# Side-chain changes at a minibinder interface with YdaF

A glutamate on a β-strand, near a histidine and a loop leucine, marks the site studied here on the putative ribosomal N-acetyltransferase YdaF. An 81-residue minibinder met this surface with its third and fourth helices. All structures and binding outcomes were computed, and no affinity measurement supports them.

Target sequence: MSIHATPADAMRPTLLGNSVELHPLERHHAQALVAAAADGELWNLKVTVVPNADTVDAYIDRALKGRDEGTVIPFVIVSTATGKVVGHTRFWKVDRANRKLEIGHTWVSASAQRSGINTEAKSLLLTYAFETMQCVRVQFTTDELNEKSRAAILRIGAKQEGIVRHERIMPDGRKRNSVRFSIIDDEWPDVKAALSERLARGVAG

Starting binder: SLVAELSPEERARLERLARSASPELRRRLEEMIREAAAAPDPLVALISMLMRLRHGGEVSEEDRAILFAYRKVVRAAYRRR

Predicted structure:
């Protein structure tokens, strides 16, 4: 697996993998994101915020505002097999003084789930964060009820740090407990090796 | 000089694809190659520009097929390095 990024575009990196490409989110992706979210009607999920046709413009506006402020690096996820946008992910809570960030706001079209796309996307993001941005910490936060997301984060080698009680109020009024995970720079070489091996074998398993 | 990360065979394939394209697409591809050559990583720049063209502009179905094939050749070169 090859992971490459251009250092000349620090807030708009393009990360290219074997089955997935991460391109900077831009306003013209609005229709492609809606089409990707429609695959599985992902906007109906209770544990993940996914845009629909009515909300996608505001969704992009907020991400791009964060990019302008230096705190968010947002991407679209593209399948190399089809050339289609199949989801979204981002760096956020970017803290350059402390060399840390969070990977999150991740969703993938239903038909693209259970392929290697999500695992390779995480591999590309982690490599860029630790090796290009020189992060000492990358964190993940997900809804305590999101069993799929929790399992996926553990499988990439992150360690659970705890439960953040009542971390946010969901649109339906639920007081969400969130689970916090992290990978630190000391751990990255081993995590990278395991991810590389997993991707080389194919990620169906 | 040439920051040619493309093999002679890959260059020939890209040229044949460009000759099959409409005159407007061919001009766009030539412009993109010049712009990509000036970038720090020409292959990544070219792949990114090809993606934007596919999503950002009106392209006939015939030209869309040419763009997809063109992008596959450039990606193969990228994977070789």
């Amino acid at each position: 697996m090859s992971i490459h990024a251009t250092p000349a575009d620090a807030m708009r990196p393009t990360l290219l993998g074997n089955s997935v490409e991460l391109h900077p989110l831009e306003r013209h992706h609005a229709q492609a994101l809606v089409a990707a979210a429609a695959d599985g009607e992902l906007w109906n999920l209770k544990v993940t915020v996914v845009p629909n046709a009515d909300t996608v413009d505001a969704y992009i506006d907020r991400a791009l505002k964060g990019r302008d402020e230096g705190t968010v690096i947002p991407f679209v996820i593209v399948s190399t097999a089809t050339g289609k946008v199949v989801g979204h992910t981002r760096f956020w809570k970017v803290d350059r003084a402390n060399r840390k960030l969070e990977i999150g706001h991740t969703w993938v079209s239903a038909s693209a789930q259970r392929s290697g796309i999500n695992t390779e996307a995480k591999s590309l993001l982690l490599t860029y964060a630790f090796e290009t941005m020189q992060c000492v910490r990358v964190q993940f936060t997900t809804d305590e009820l999101n069993e799929k997301s929790r399992a996926a984060i553990l499988r990439i080698g992150a360690k659970q740090e705890g439960i953040v009680r009542h971390e946010r109020i969901m649109p339906d009024g639920r007081k969400r407990n969130s689970v916090r995970f992290s990978i630190i720079d000391d751990e990255w070489p081993d995590v990278k090796a395991a991810l590389s091996e997993r991707l080389a074998r194919g990620v169906a398993g | 000089s040439l920051v040619a990360e493309l093999s002679p065979e890959e260059r020939a394939r890209l040229e044949r694809l460009a000759r099959s394209a409409s005159p407007e697409l061919r001009r766009r591809l030539e412009e993109m190659i010049r712009e990509a050559a000036a970038a720090p990583d020409p292959l990544v720049a070219l792949i990114s520009m090809l993606m934007r063209l596919r999503h950002g502009g009106e392209v006939s179905e015939e030209d869309r097929a040419i763009l997809f094939a063109y992008r596959k050749v450039v990606r193969a070169a990228y994977r070789r390095r």

Each design introduced mutations into the parent sequence, the best binder up to that point, and was compared with it.

## 1. Arg75Lys and Tyr78Met

On binder helix 4, Arg75 formed a salt bridge with target Glu21, hydrogen-bonded to the Gly17 backbone and touched Thr80, while Tyr78 lay against target Leu16. With both mutations in place, the binder was predicted to underperform the parent sequence. No reliable pose emerged, and neither mutation could be singled out.

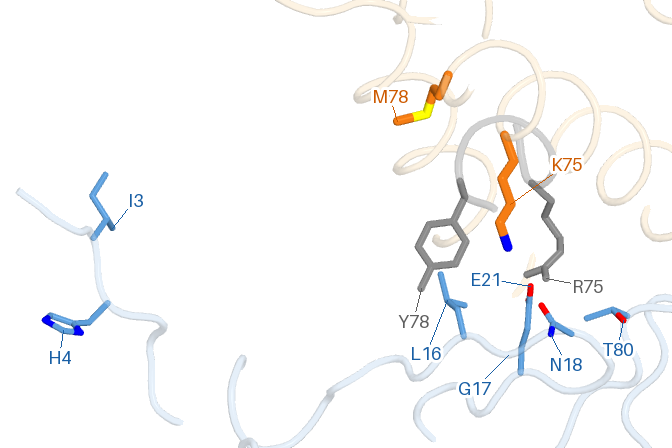
Arg75Lys and Tyr78Met near target Leu16, Gly17 and Glu21, with old side chains gray, new ones orange and target residues blue. These views use one predicted model apiece and draw its polar contacts as dashes; some don't hold up in repeat predictions, and the text doesn't count them.

## 2. Arg75Asn and Tyr78Trp

The same binder residues, facing target Glu21 and Leu16, became a short amide and a larger aromatic. For this variant, predicted binding strength shrank. The pose was uncertain; lost charge or added bulk could have been responsible.

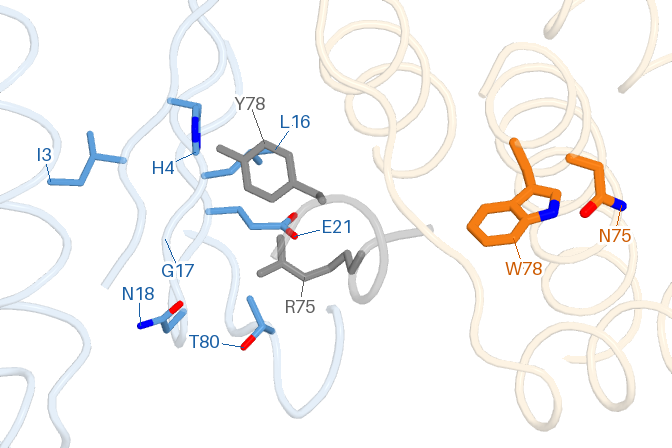
Arg75Asn and Tyr78Trp overlaid on the earlier pose, near target Leu16, Gly17 and Glu21.

## 3. Tyr78Lys

Here only the binder's ring against target Leu16 was replaced. Owing to Tyr78Lys, the modelled complex weakened. Its geometry was unresolved, but a charged lysine would plausibly cover leucine poorly.

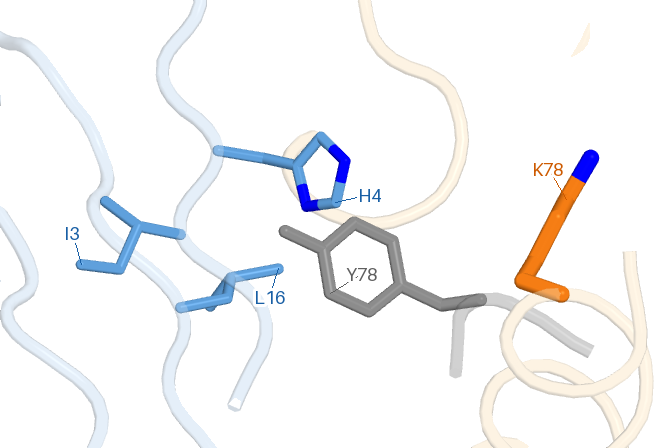
Tyr78Lys overlaid on the earlier pose, beside target Ile3, His4 and Leu16.

## 4. Arg79Pro

Binder Arg79, late in helix 4, only grazed target Asn18. Should Arg79Pro be made, the prediction ran, recognition would deteriorate. No dependable pose was found, although proline may have distorted the helix beside Tyr78.

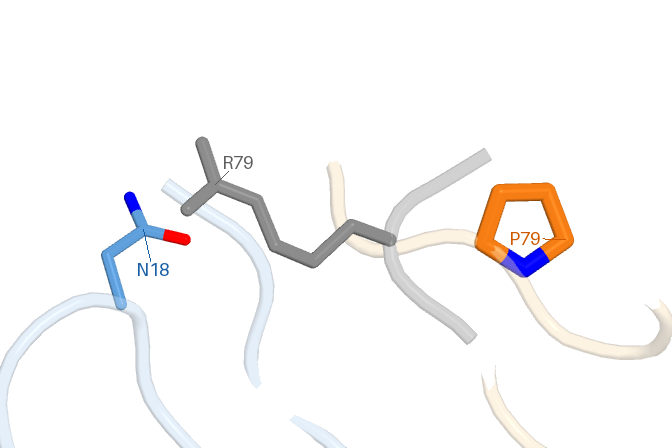
Arg79Pro overlaid on the earlier pose, beside target Asn18.

## 5. Arg52Tyr

On binder helix 3, Arg52 made marginal contact with target His28. After Arg52Tyr, predicted affinity roughly held. The tyrosine could not be placed with confidence, and the starting binder remained the parent sequence.

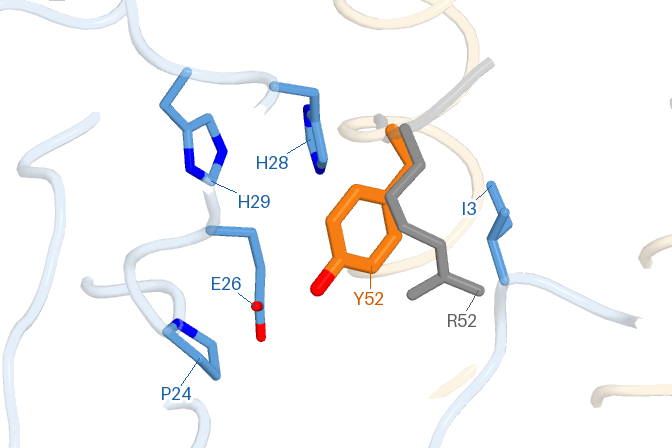
Arg52Tyr near target Glu26, His28 and His29.

## 6. Met51Glu

Binder Met51, on helix 3, rested against target His23 and Val78. Met51Glu was predicted to be strongly affinity-enhancing and was carried forward. The glutamate stayed against His23 and hydrogen-bonded to target His29. Binder His55 also settled against target His28 and His29, and binder Arg71 bonded to the target's Thr80 backbone. A carboxylate probably suited this histidine-rich patch because it could accept hydrogen bonds from imidazole rings.

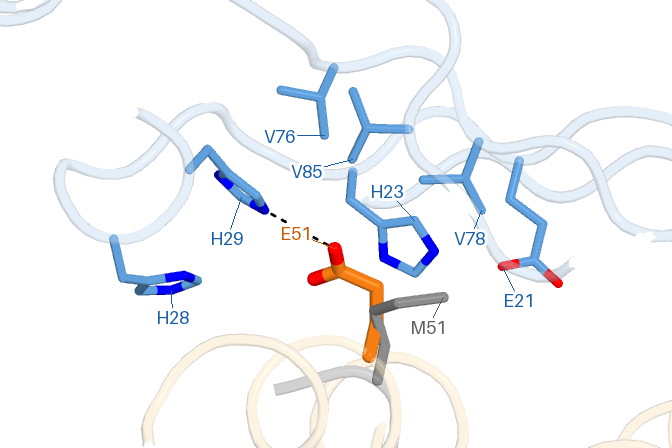
Met51Glu among target His23, His28, His29 and Val78.

## 7. Ser48Arg and Glu51Lys

Binder Ser48 brushed target Thr14 and His23, and Glu51 held the new bond to target His29. With both made basic, the binder fell far below the parent sequence in predicted binding. No credible pose remained. Lysine could not accept that bond, though the arginine may also have contributed.

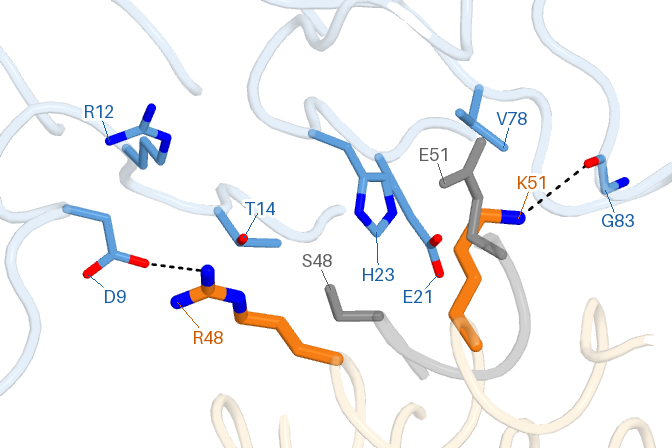
Ser48Arg and Glu51Lys near target Thr14, Glu21 and His23.

## 8. His55Lys

Binder His55 leaned on target His28 and His29. For the His55Lys variant, computed binding strength dropped sharply. The pose was doubtful, but a positive charge may have been unwelcome beside these histidines.

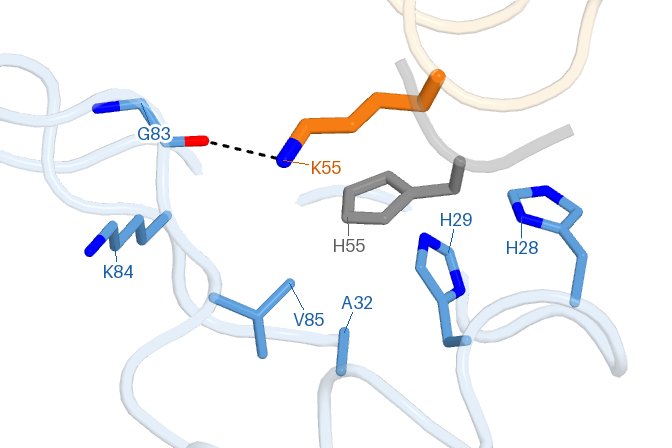
His55Lys near target His28, His29 and Val85.

## 9. Arg54Gln and His55Leu

Binder Arg54 hydrogen-bonded to the target's Gly83 backbone, next to His55 and its histidine contacts. Under both mutations, the modelled complex stayed about as stable as before, and neither was retained. Gln54 had no persistent partner and Leu55 only skimmed the target. New packing by binder Phe68, Arg75 and Arg79 may have offset these and other losses.

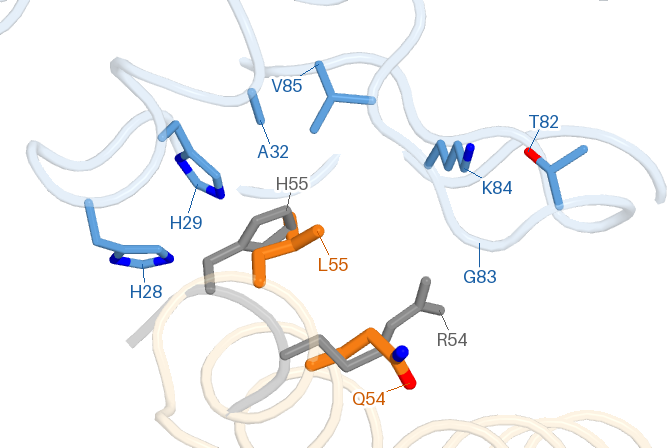
Arg54Gln and His55Leu near target His28, His29, Gly83 and Val85.

## 10. Ile47Leu

Binder Ile47, on helix 3, packed against target Leu16. Were Ile47Leu made, recognition would be expected to deteriorate. The leucine barely reached target Leu16 and His23. Since the two side chains are isomers, shape apparently mattered as well as hydrophobicity.

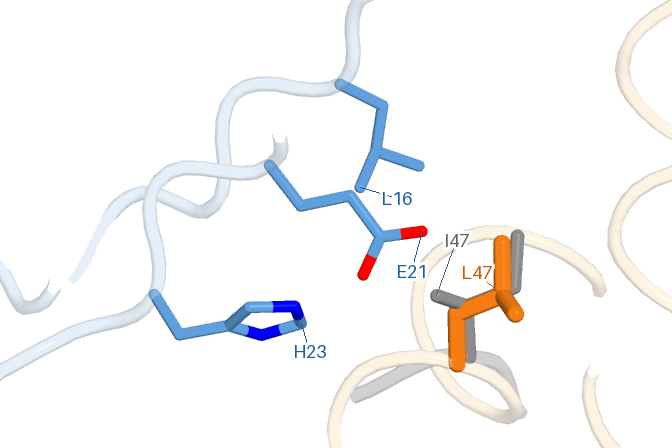
Ile47Leu near target Leu16, Glu21 and His23.

## 11. Arg71Tyr

Binder Arg71, on helix 4, formed a salt bridge with target Glu21 and bonded to the Thr80 backbone. As a result of Arg71Tyr, predicted affinity increased greatly, giving a new parent sequence. The tyrosine both hydrogen-bonded to Glu21 and packed against it. Binder His55 left the target histidines for the Gly83 backbone and Val85, while binder Phe68 gained contact with Gly83. A rigid ring may have seated the helices better, with Arg75 still supplying a countercharge.

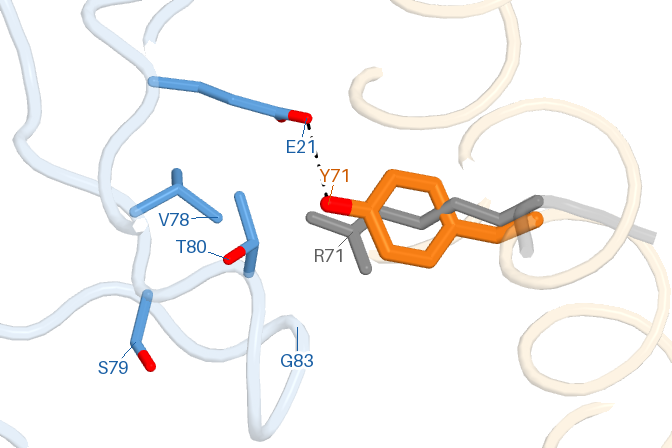
Arg71Tyr near target Glu21, Val78, Thr80 and Gly83.

## 12. His55Asn and Arg75Asn

Binder His55 now engaged target Gly83 and Val85, and Arg75 linked target Gly17 and Glu21. The pair of asparagines was predicted to be strongly affinity-reducing. No trustworthy pose resulted; either shorter side chain might have failed to reach its partners.

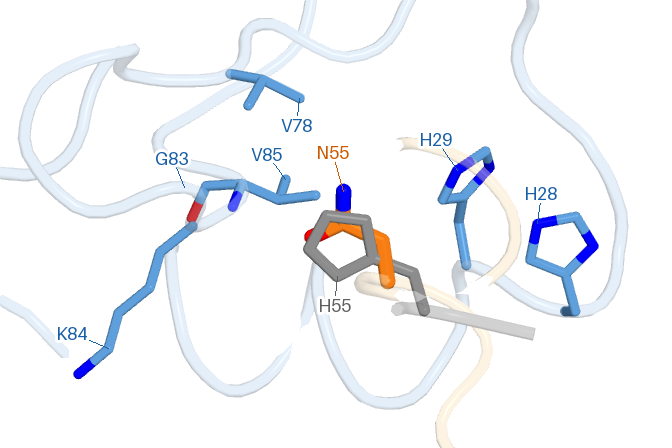
His55Asn overlaid on the earlier pose, near target Val78, Gly83 and Val85.

## 13. Ile47Lys and Tyr71Val

Binder Ile47 covered target Leu16, and Tyr71 bonded to target Glu21. With these mutations, the binder was computed to perform far worse than the parent sequence. The pose was undetermined. A charge beside leucine and the loss of the tyrosine were both plausible causes.

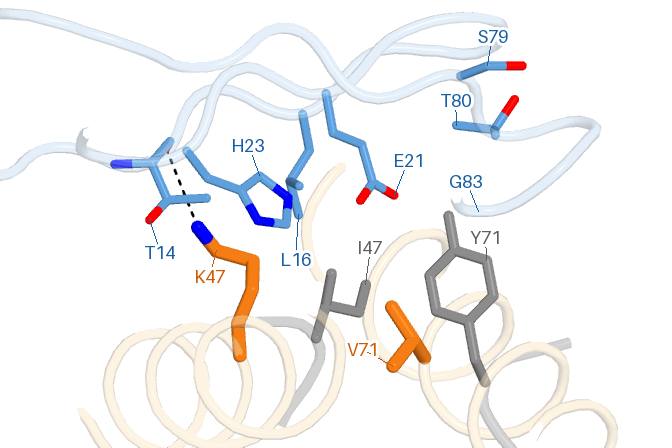
Ile47Lys and Tyr71Val near target Leu16, Glu21 and His23.

## 14. Ser7Thr and Ser48Gln

Binder Ser7 lay in a loop without lasting target contact, while Ser48 only grazed target Thr14 and His23. For this variant, predicted binding strength grew, and both mutations were carried forward. Gln48 packed against target Thr14 and hydrogen-bonded to it, whereas Thr7 stayed off the interface. The longer amide was the likelier cause, although it was never tested alone.

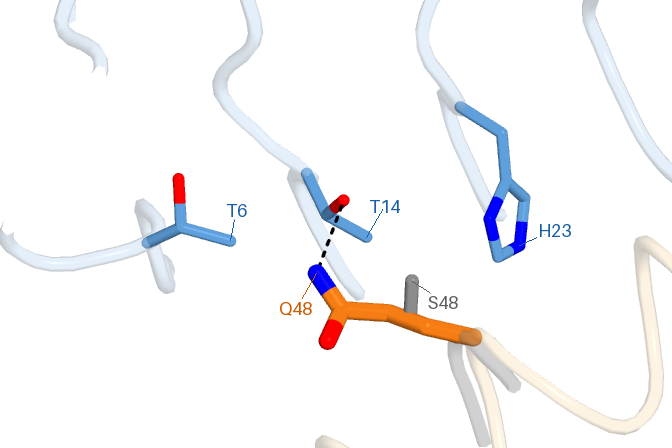
Ser48Gln near target Thr6, Thr14 and His23.

## 15. Val44Ser

Binder Val44, on helix 3, packed against target His4 and Leu16. Owing to Val44Ser, the modelled complex weakened severely. Serine kept no stable contact and the binder shifted, parting Ile47 from target Leu16 and Gln48 from target Thr14. New hydrogen bonds elsewhere did not compensate, suggesting that valine had anchored the helix.

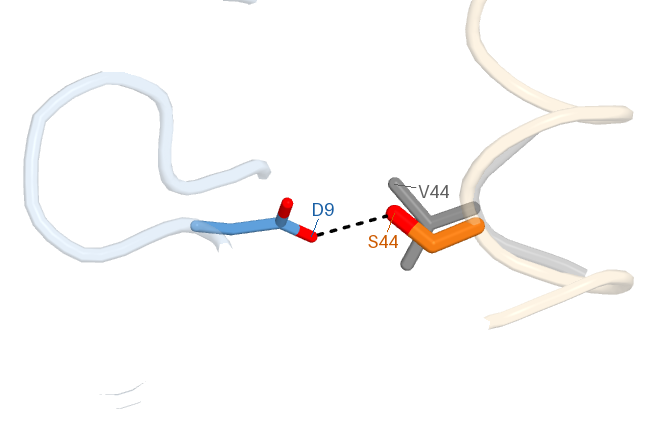
Val44Ser with the old binder overlaid on the new pose, showing target Asp9.

## 16. Ile47Met

This mutation exchanged the branched binder residue on target Leu16 for a flexible one. Should Ile47Met be made, recognition would be expected to deteriorate markedly. Methionine scarcely met Leu16, binder Val44 lost that contact too, and Gln48 released target Thr14. As with leucine, the loss of isoleucine's β-branched shape seemed to loosen the packing.

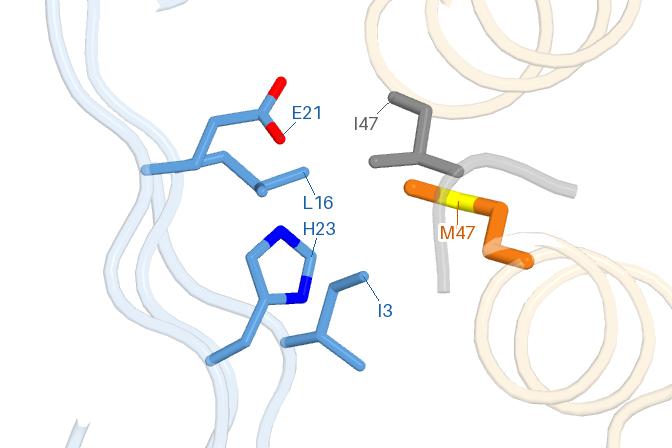
Ile47Met near target Ile3, Leu16 and His23.

## 17. Phe68Arg and Tyr71Arg

Binder Phe68 lay over target Thr82 and Gly83, and Tyr71 against target Glu21. As a result of the two mutations, predicted affinity decreased steeply. Arg68 found no lasting partner. Arg71 regained its salt bridge, but binder His55 left target Gly83 and Val85. Because arginine at 71 had already fared worse than tyrosine, the separate cost of losing Phe68 remained unknown.

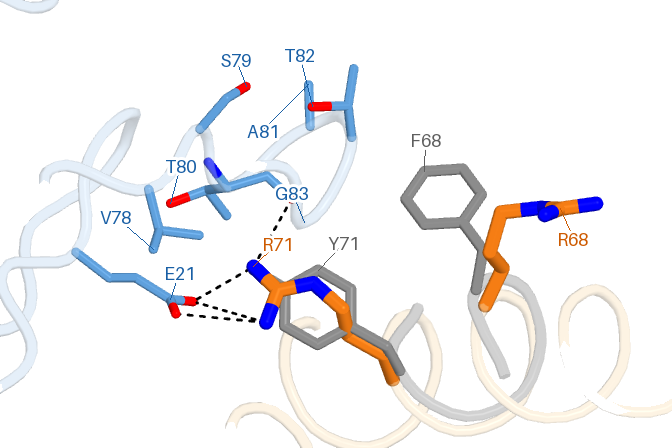
Phe68Arg and Tyr71Arg near target Glu21, Thr80, Thr82 and Gly83.

## 18. Arg75Lys

Binder Arg75, which joined target Glu21 and the Gly17 backbone, was changed alone. Arg75Lys was predicted to be strongly affinity-reducing. Lysine kept the salt bridge but not the backbone bond, which passed to binder Arg79, and binder Val44, Gln48 and Glu51 each lost packing. Charge alone thus seemed insufficient without a guanidinium group able to bond to both partners.

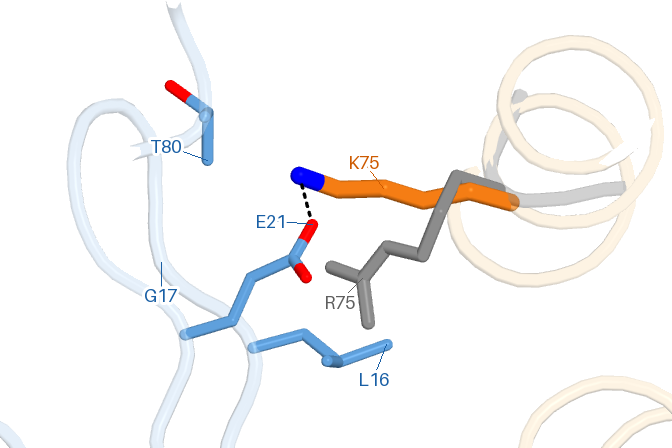
Arg75Lys with the old binder overlaid on the new pose, near target Leu16, Gly17 and Glu21.

## What the predictions favored at this site

Design 14 was the best overall, combining Ser7Thr, Ser48Gln, Met51Glu and Arg71Tyr. It was predicted to bind far better than the starting binder, with a confidently modelled interface.

Final binder: SLVAELTPEERARLERLARSASPELRRRLEEMIREAAAAPDPLVALIQMLERLRHGGEVSEEDRAILFAYYKVVRAAYRRR

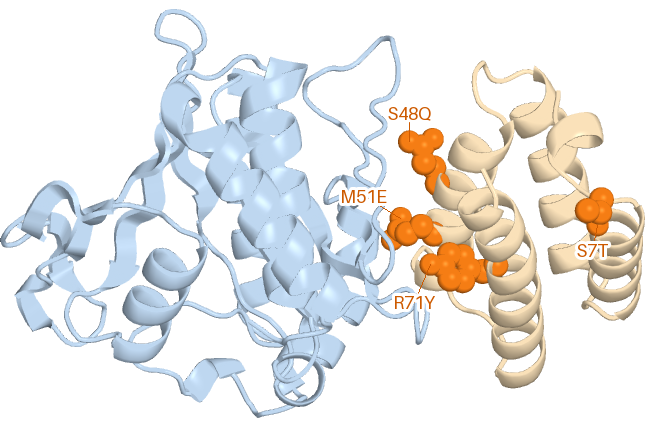
The final complex, with the target pale blue, the binder pale orange and side chains that differ from the start as orange spheres.

Around target Leu16, the predictions favored close nonpolar packing from binder Val44, Ile47 and Tyr78. At target Glu21, they favored a tyrosine at binder position 71 together with an arginine at 75 that also reached the Gly17 backbone. Target His23 and His29 were best met by a glutamate at 51, and target Thr14 probably by a glutamine at 48. Binder Arg54, His55 and Phe68 lined the target loop from Thr82 to Val85, although one paired exchange at 54 and 55 was tolerated.

The predictions disfavored serine at binder position 44, even similar hydrophobic replacements at 47, lysine at 55, 75 or 78, proline at 79, and basic residues at 48 and 51 together. Overall, they favored side chains that matched the target's shape and hydrogen-bonding groups over those offering only the appropriate charge or hydrophobicity.